Designing a nanobody against an archaeal DNA-binding protein

The target was a DNA-binding protein from Archaea, or possibly one domain of it. Its site combined exposed aromatic side chains with loops rich in lysine and arginine.

Target sequence: MAEFIPISQVKKMRSGINAKAEVKSKGDPRTVNLKNGGTVDVCDAVIADGETEDDQMKLTLWGDDIKAVNVGDVVVITNGYTNEFKGEVSLTKGKFGQMEVNPQ

Starting nanobody: EVQLVESGGGLVQPGRSLTLSCAASGFTVSIYLMGWYRQAPGKQRELVAAINNGGIYYADSVKGRFTISRDNAKNSIYLQMNSLRPEDTALYYCARIDDNEYDELFVWGQGTQVTVSS

Co-folded model of the target and the binder:
Amino acid sequence: MAEFIPISQVKKMRSGINAKAEVKSKGDPRTVNLKNGGTVDVCDAVIADGETEDDQMKLTLWGDDIKAVNVGDVVVITNGYTNEFKGEVSLTKGKFGQMEVNPQ
Amino acid sequence: EVQLVESGGGLVQPGRSLTLSCAASGFTVSIYLMGWYRQAPGKQRELVAAINNGGIYYADSVKGRFTISRDNAKNSIYLQMNSLRPEDTALYYCARIDDNEYDELFVWGQGTQVTVSS
């Protein structure tokens, strides 16, 4: 059984991340260009596993995952990855991870 | 300075084995997703195997024949290649993979050549 890492610790990690959190907000999708040509939609969400700012972080949703995730959902990321851009750390499932929405 | 140095390539006959090694410096391999890629002449570089604390991935073409491993004390990863076939001929690269689902970033080694030929 994978153990879930608190969001406050996820921010300090890079790879192999197992996290469970609630979607608190979801921004508007935008279209980005891929390096190999073509496009994909991306959407930033905020997830949390507690009440403080340290218990919150950005979740980056790509493609079909955008429509799969709604505010109030519980998401479980297995083997996720964090990226940093301009000092902001964001969780993503990555190509090697999985995301489950409202798992039992 | 971040560096990856591969070794262990060579010319071997089909059915034989090789072990590739990758020594990392400037960062800790256990923190990152690490992998082996290969590039055959005229083809795109393709993922062969990857490893992090969350698990191990293999391309279907090598599953059961290749084994990726990691030695955190030596800050190194390895690729054990068994039952080698001519189609495994390629330049093999060690990589640190920043897994941004659609826009991956890499730190690459210089590569080590594996040639499988009778």
């Amino acid at each position: 059984m994978a153990e879930f890492i608190p969001i406050s610790q996820v921010k300090k990690m890079r790879s192999g991340i197992n996290a469970k959190a609630e979607v608190k907000s979801k921004g508007d999708p935008r279209t980005v260009n891929l390096k190999n040509g073509g496009t994909v939609d991306v959407c930033d969400a905020v997830i949390a596993d507690g009440e403080t700012e340290d218990d919150q972080m950005k979740l980056t949703l790509w493609g079909d995952d955008i429509k799969a995730v709604n505010v109030g959902d519980v998401v479980v990321i297995t083997n996720g990855y964090t990226n940093e851009f301009k000092g902001e750390v964001s969780l993503t499932k990555g190509k090697f991870g999985q995301m489950e929405v409202n798992p039992q | 300075e971040v560096q990856l140095v591969e070794s262990g390539g060579g010319l071997v006959q089909p059915g034989r084995s090789l072990t590739l090694s990758c020594a990392a410096s400037g960062f800790t391999v256990s923190i990152y997703l690490m992998g082996w890629y290969r590039q055959a002449p005229g083809k795109q570089r393709e993922l062969v195997a990857a490893i992090n604390n969350g698990g191990i991935y293999y391309a279907d073409s090598v599953k059961g024949r290749f084994t990726i491993s990691r030695d955190n004390a030596k800050n190194s990863i390895y690729l054990q290649m068994n039952s080698l076939r001519p189609e495994d001929t390629a330049l093999y690269y060690c990589a640190r993979i920043d897994d941004n689902e659609y826009d991956e970033l890499f730190v690459w080694g210089q590569g080590t050549q594996v040639t499988v030929s009778s």

Numbering runs sequentially along each chain rather than following an antibody scheme. All structures and binding effects described here were predicted by computation, and none was measured.

At the outset, the binder's Leu33, Leu47, Ala50 and Tyr57 gathered around target Phe96. CDR1 rested against target Arg14, and CDR2 hydrogen-bonded to Ser15 and Asn79. An acidic CDR3 covered target Trp62 and Tyr81 and formed salt bridges with Arg14, Lys35, Lys93 and Lys95. Each mutant was made from, and compared with, the best design so far, called the template.

The first mutant combined G54Q and D103E. Binder Gly54 had only grazed target Gly16 and Asn79, while Asp103 had paired with target Lys35. Predicted affinity rose, and this became the template. Gln54 lay against target Gly16 and Asn79 and hydrogen-bonded to Asn18 and the Gly16 backbone. These gains probably outweighed the loss of the salt bridges to target Lys35 and Arg14, although neither replacement was tested alone.

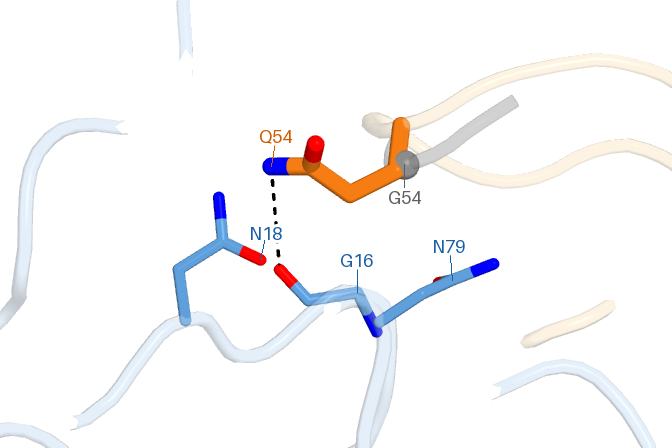
G54Q is shown with the old residue in gray, the new side chain in orange, and target Gly16, Asn18 and Asn79 in blue. Only one of the repeated predictions is pictured each time, with dashes for its possible hydrogen bonds; the description keeps to bonds found in a majority of the models.

Next came N53S, Q54A and D99P. Binder Asn53 and Gln54 had both touched target Gly16, and Asp99 had hydrogen-bonded to the backbone of target Lys95 and Phe96. Predicted affinity fell steeply, and no reliable binding mode emerged. Alanine cannot reproduce glutamine's hydrogen bonds, nor proline aspartate's, so two loops may have lost their footing together.

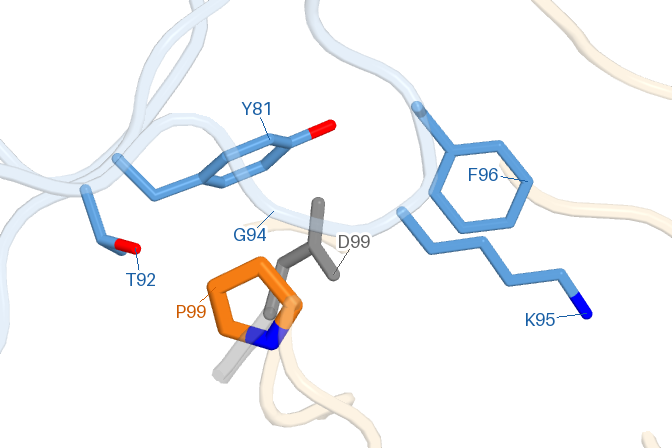
D99P is shown beside target Tyr81, Lys95 and Phe96.

D99E lengthened the binder aspartate that had sat against target Tyr81, Gly94 and Lys95. The modelled interface deteriorated badly. Glu99 reached target Ser15, but the binder shifted, taking Leu47 off target Phe96 and loosening CDR2 from target Gly16. In this template, the extra methylene seemed to fit only at the expense of other contacts.

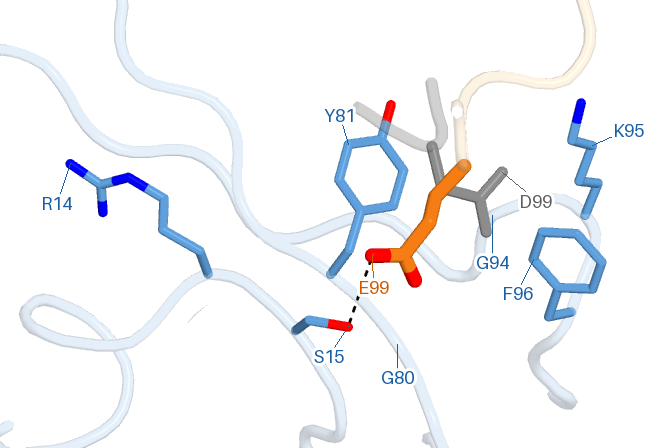
D99E appears among target Ser15, Tyr81, Lys95 and Phe96.

L33M exchanged a CDR1 leucine lying on target Phe96 for a more flexible hydrophobic residue. Predicted affinity fell. Met33 kept that contact and made a backbone hydrogen bond to target Ser15. Elsewhere, binder Tyr57 gained a bond to target Asn79 and Tyr102 left target Leu34, a mixed picture that did not clearly explain the decline.

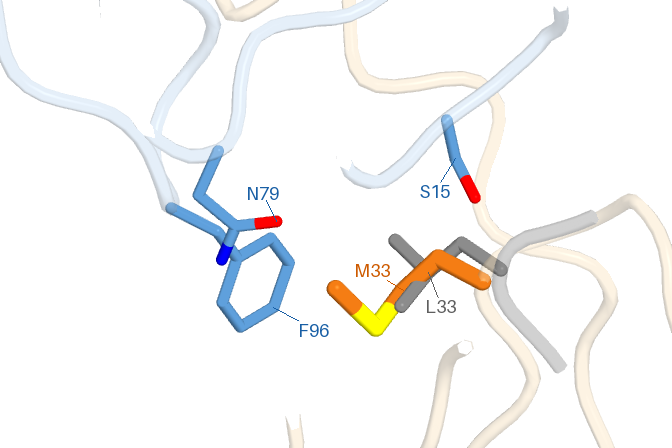
L33M is drawn with target Ser15, Asn79 and Phe96.

E104R reversed the charge of the binder glutamate paired with target Lys95. The result was a large fall in predicted affinity, with no dependable model of the complex. Arginine probably turned an attraction into a repulsion on this lysine-rich surface.

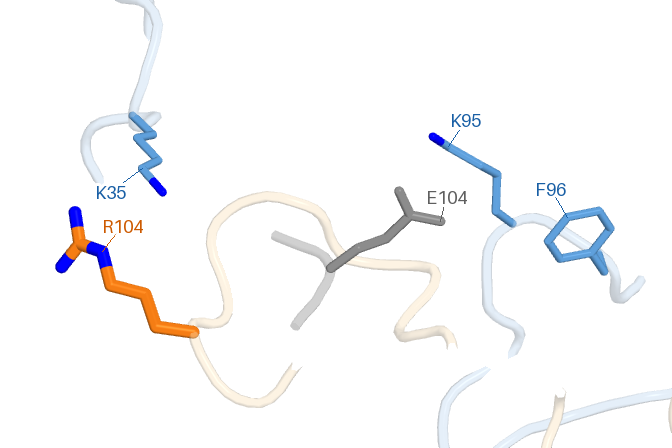
E104R is overlaid on the template's pose near target Lys35, Lys95 and Phe96.

I31L was then combined with L33M and D99E. Binder Ile31 had shared a backbone hydrogen bond with target Ser15, while Leu33 and Asp99 had both engaged target Phe96. The modelled interface improved, and all three replacements entered the template. Leu31 and Met33 preserved their predecessors' contacts, and Glu99 bonded to target Ser15 and the Lys95 backbone while resting on Tyr81 and Phe96. Binder Asn53, Ile97 and Asp98 gained interactions with target Gly16, Phe96 and Lys95, respectively, although Leu47 left target Phe96 and Asp98 left target Tyr81. Since two of these replacements had been harmful alone, the benefit apparently depended on the combination, perhaps because it accommodated Glu99 without dislodging CDR2.

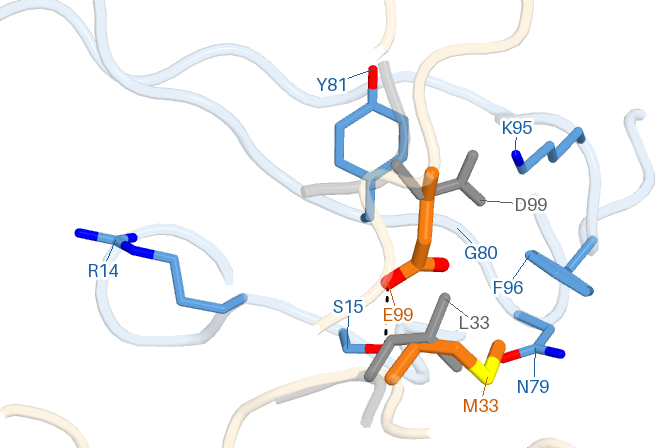
D99E and L33M are shown with target Ser15, Tyr81, Lys95 and Phe96.

E99Y, Y102K and L105Y altered CDR3. Binder Glu99 had spanned target Ser15 and Phe96, Tyr102 had covered target Val40 and Trp62, and Leu105 had brushed target Lys35. Predicted affinity dropped sharply, leaving the binder's placement uncertain. Removing an acid and adding a lysine probably suited this basic site poorly.

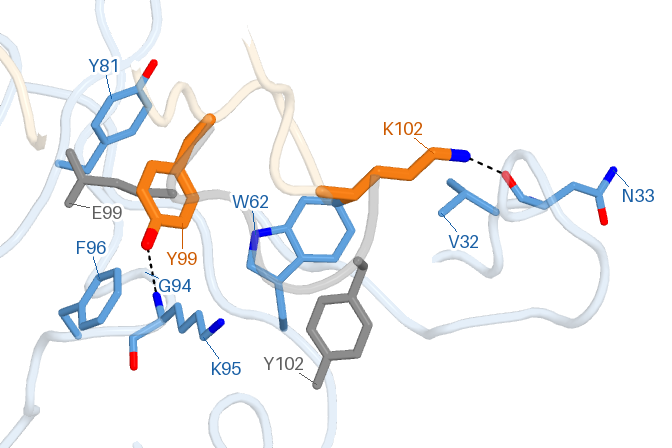
E99Y and Y102K appear with target Trp62, Tyr81, Lys95 and Phe96.

L31F, Q54R and N100Y involved all three CDRs. Binder Leu31 had bonded to target Ser15, Gln54 to target Gly16 and Asn18, and Asn100 had lightly touched target Trp62, Tyr81 and Lys95. The modelled interface deteriorated severely, and no convincing arrangement remained. Each new side chain was larger, making crowding plausible, but the blame could not be assigned.

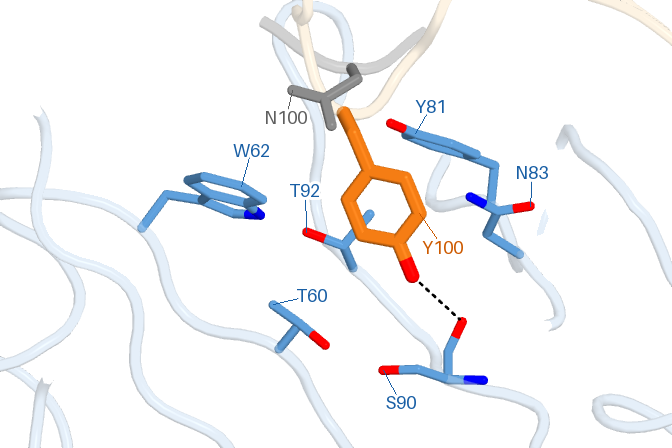
N100Y is drawn near target Trp62, Tyr81 and Thr92.

Y32D replaced the binder tyrosine lying against target Arg14, while E99D shortened the glutamate that reached target Ser15. Predicted affinity fell far below the template's, with no trustworthy pose. Aspartate had served at position 99 earlier, so the lost tyrosine was a reasonable suspect, though the altered CDR1 may also have come to need glutamate there.

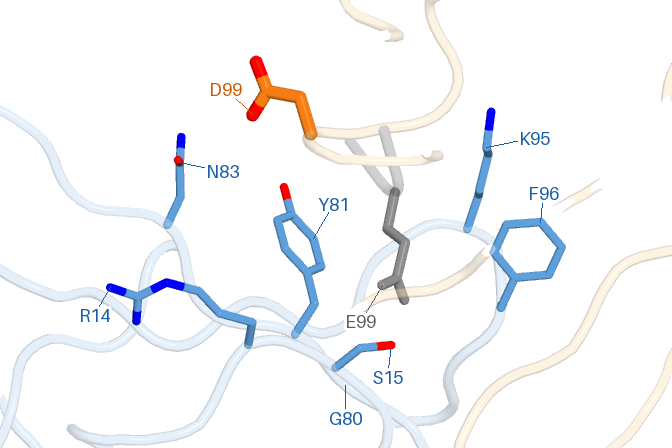
E99D is superimposed on the template's pose beside target Arg14, Ser15 and Tyr81.

N52F and L105F put phenylalanines where binder Asn52 had hydrogen-bonded to target Ser15 and Asn79 and Leu105 had skimmed target Lys35. A large loss of predicted affinity followed, and the binder could not be placed with confidence. At position 52, the ring was probably too bulky and could not replace the amide's bonds.

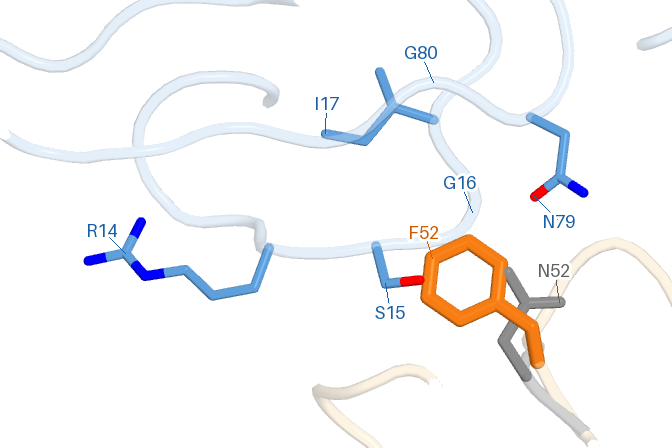
N52F is laid onto the template's pose near target Ser15, Gly16 and Asn79.

Y32Q, M33R and Y102V changed binder residues that had rested, respectively, on target Arg14, on Phe96, and on Val40 and Trp62. The modelled interface deteriorated greatly and had no well-defined geometry. Losing two aromatic rings while placing a charge beside target Phe96 likely weakened several packing sites at once.

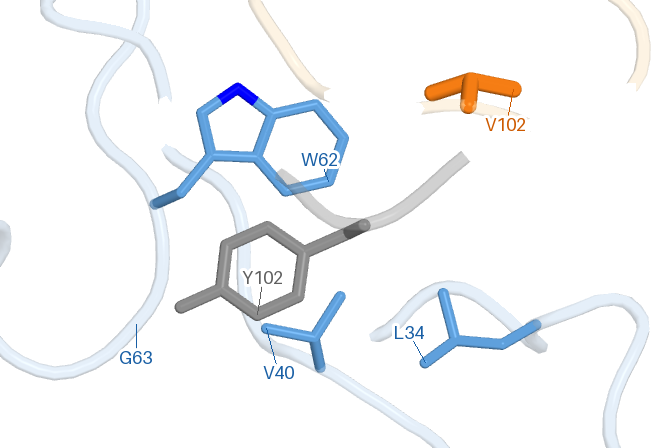
Y102V is overlaid on the template's pose with target Leu34, Val40 and Trp62.

Another mutant carried N52S, N53F and L105K. The binder's two asparagines had bonded to target Ser15, Gly16 and Asn79, and Leu105 had lain at the edge of target Lys35. Predicted affinity fell heavily, without a credible complex. Disrupted CDR2 hydrogen bonds and repulsion between the lysines could both have contributed.

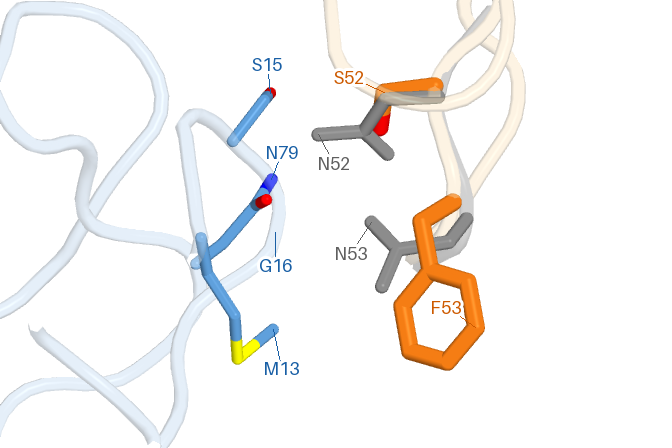
N53F and N52S are placed on the template's pose beside target Ser15, Gly16 and Asn79.

I97Q put a polar amide in place of the binder isoleucine touching target Phe96. The modelled interface deteriorated drastically, and its contacts could no longer be read reliably. Glutamine was presumably a poorer partner for the phenyl ring than a branched hydrocarbon.

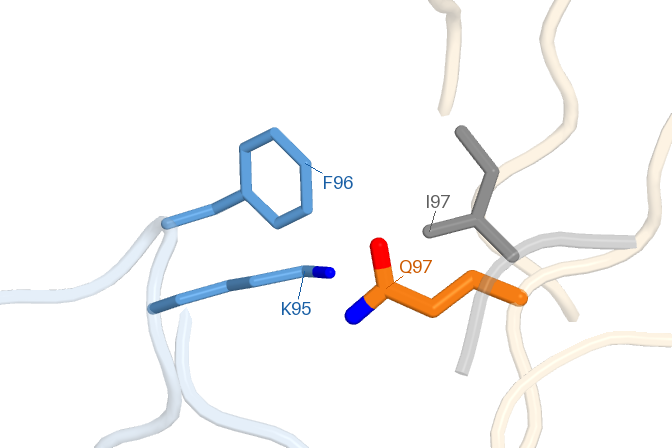
I97Q is superimposed on the template's pose near target Lys95 and Phe96.

D98P and Y102W came together. The backbone of binder Asp98 had bonded to target Lys95, and Tyr102 had fitted against target Val40 and Trp62. Predicted affinity plunged, and the binding mode became uncertain. Proline may have distorted CDR3, or tryptophan may have been too large for the patch.

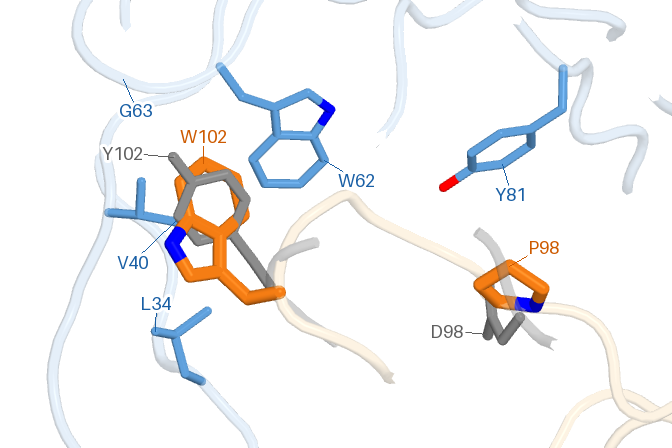
Y102W and D98P are shown with target Val40, Trp62 and Tyr81.

F106N replaced a CDR3 phenylalanine that had made only glancing contact with target Lys95. Predicted affinity rose substantially, and the mutant became the template. Asn106 had no persistent contact with the target, but binder Leu47 returned to target Phe96, and Glu101 formed a salt bridge with target Lys93, despite also approaching the like-charged Asp65. The benefit was therefore probably indirect, perhaps a change in how CDR3 settled against the nanobody's body.

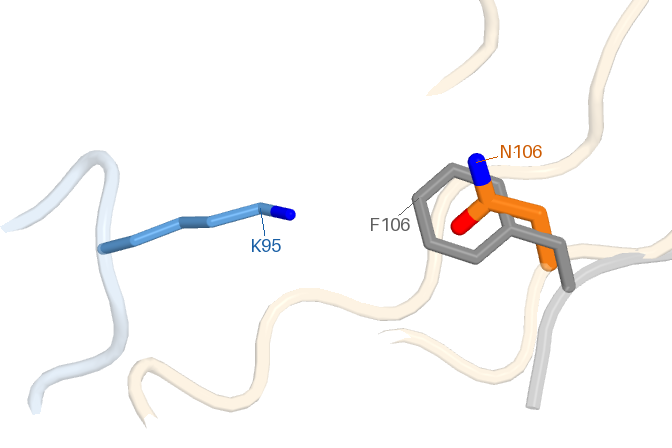
F106N is drawn with target Lys95.

N53L and E103D followed. Binder Asn53 had bonded to the target Gly16 backbone, and Glu103 by now lay against target Leu34 and Lys35. The modelled interface deteriorated. Asp103 kept the same contacts, whereas Leu53 merely brushed target Met13, Ser15 and Gly16. Binder Asp98 and Glu101 also lost their bonds to target Lys95 and Lys93. The missing amide at position 53 seemed the likelier cause, though it was not tested separately.

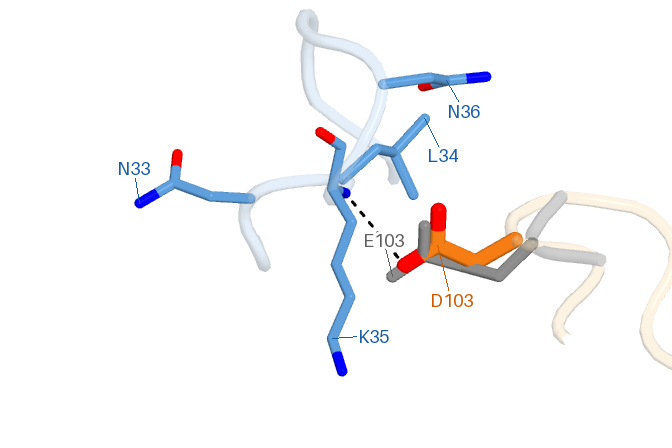
E103D appears beside target Leu34, Lys35 and Asn36.

N52Y changed only the binder asparagine linking target Ser15 and Asn79. Predicted affinity fell a long way, and no reliable pose was found. As with the earlier phenylalanine, this suggested a tight polar spot with little room for a ring.

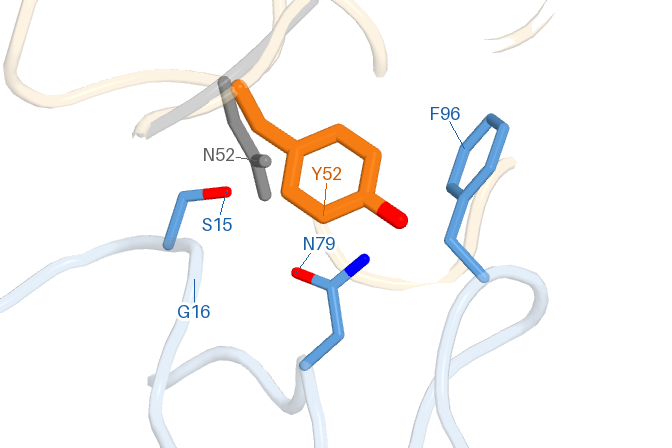
N52Y is overlaid on the template's pose near target Ser15, Gly16 and Asn79.

N52V replaced that same asparagine, alongside I97D and E104D, where binder Ile97 had touched target Phe96 and Glu104 had paired with target Lys95. Predicted affinity declined. Val52 lay against target Ser15 and Gly16 without hydrogen bonds, and binder Leu31 and Asn53 lost theirs to that loop. Asp104 disengaged, but Asp97 took over the salt bridge while staying on target Phe96, and binder Glu99 paired with target Arg14. These new charge pairs may explain why the loss was milder than with neutral glutamine at position 97.

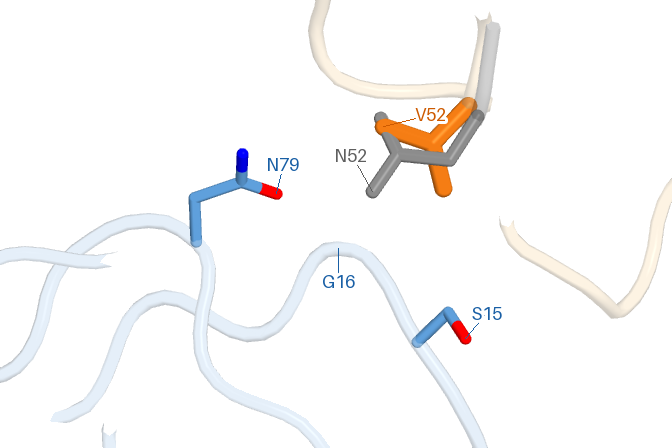
N52V is shown with target Ser15, Gly16 and Asn79.

E99H and E101I removed two binder acids. Glu99 had engaged target Ser15, Tyr81 and Phe96, while Glu101 had paired with target Lys93 close to Asp65. The modelled interface deteriorated sharply, leaving no dependable structure. Any relief from repulsion by target Asp65 was probably outweighed by the lost hydrogen bonding and charge pairing.

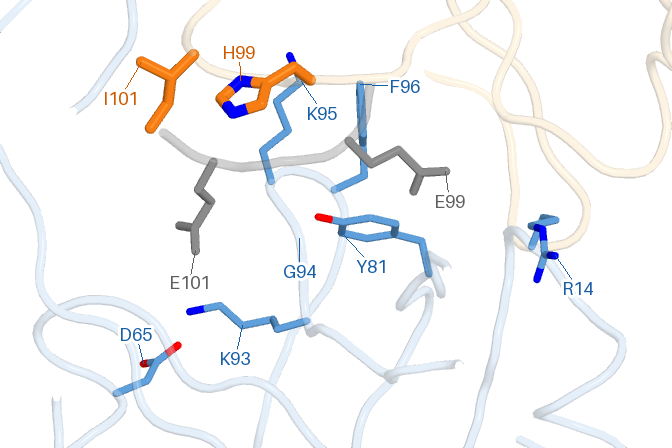
E99H and E101I are laid onto the template's pose near target Asp65, Tyr81, Lys93 and Phe96.

The best design overall was the template obtained with F106N, which carried I31L, L33M, G54Q, D99E, D103E and F106N. Its interface was modelled with confidence, and its predicted affinity stood far above that of the starting nanobody.

Final nanobody: EVQLVESGGGLVQPGRSLTLSCAASGFTVSLYMMGWYRQAPGKQRELVAAINNQGIYYADSVKGRFTISRDNAKNSIYLQMNSLRPEDTALYYCARIDENEYEELNVWGQGTQVTVSS

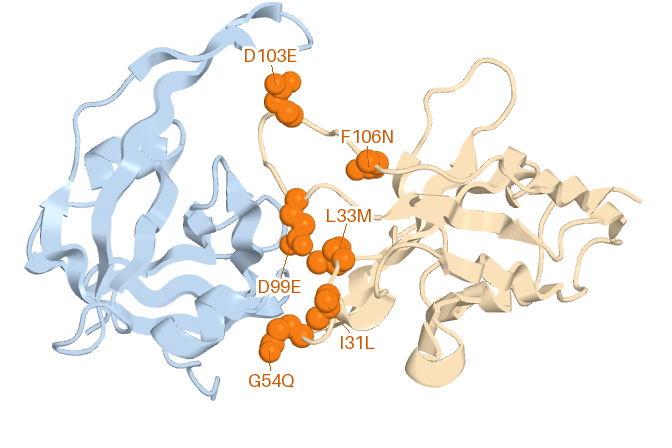
The whole final complex is shown with the target in pale blue, the binder in pale orange, and side chains that differ from the start as orange spheres.

Taken together, the predictions favored hydrophobic side chains around target Phe96, supplied by binder Met33, Leu47 and Ile97. They also favored keeping binder Tyr32 on target Arg14 and Tyr102 on target Leu34, Val40 and Trp62, although those tyrosines were only changed alongside other residues. Target Ser15, Gly16, Asn18 and Asn79 were best served by the hydrogen-bonding amides of binder Asn52, Asn53 and Gln54. CDR3 did best when acidic, with Glu101 and Glu104 facing target Lys93 and Lys95, and with asparagine rather than phenylalanine at position 106, just off the interface. Binder Glu99 usefully spanned target Ser15 and Phe96, but was favored only together with Leu31 and Met33.

The predictions argued against an aromatic ring at binder position 52, glutamine at 97 and a positive charge at 104. Less directly, through combined replacements, they also discouraged putting proline into CDR3, removing its central acids, or trading the CDR2 amides for hydrophobic side chains.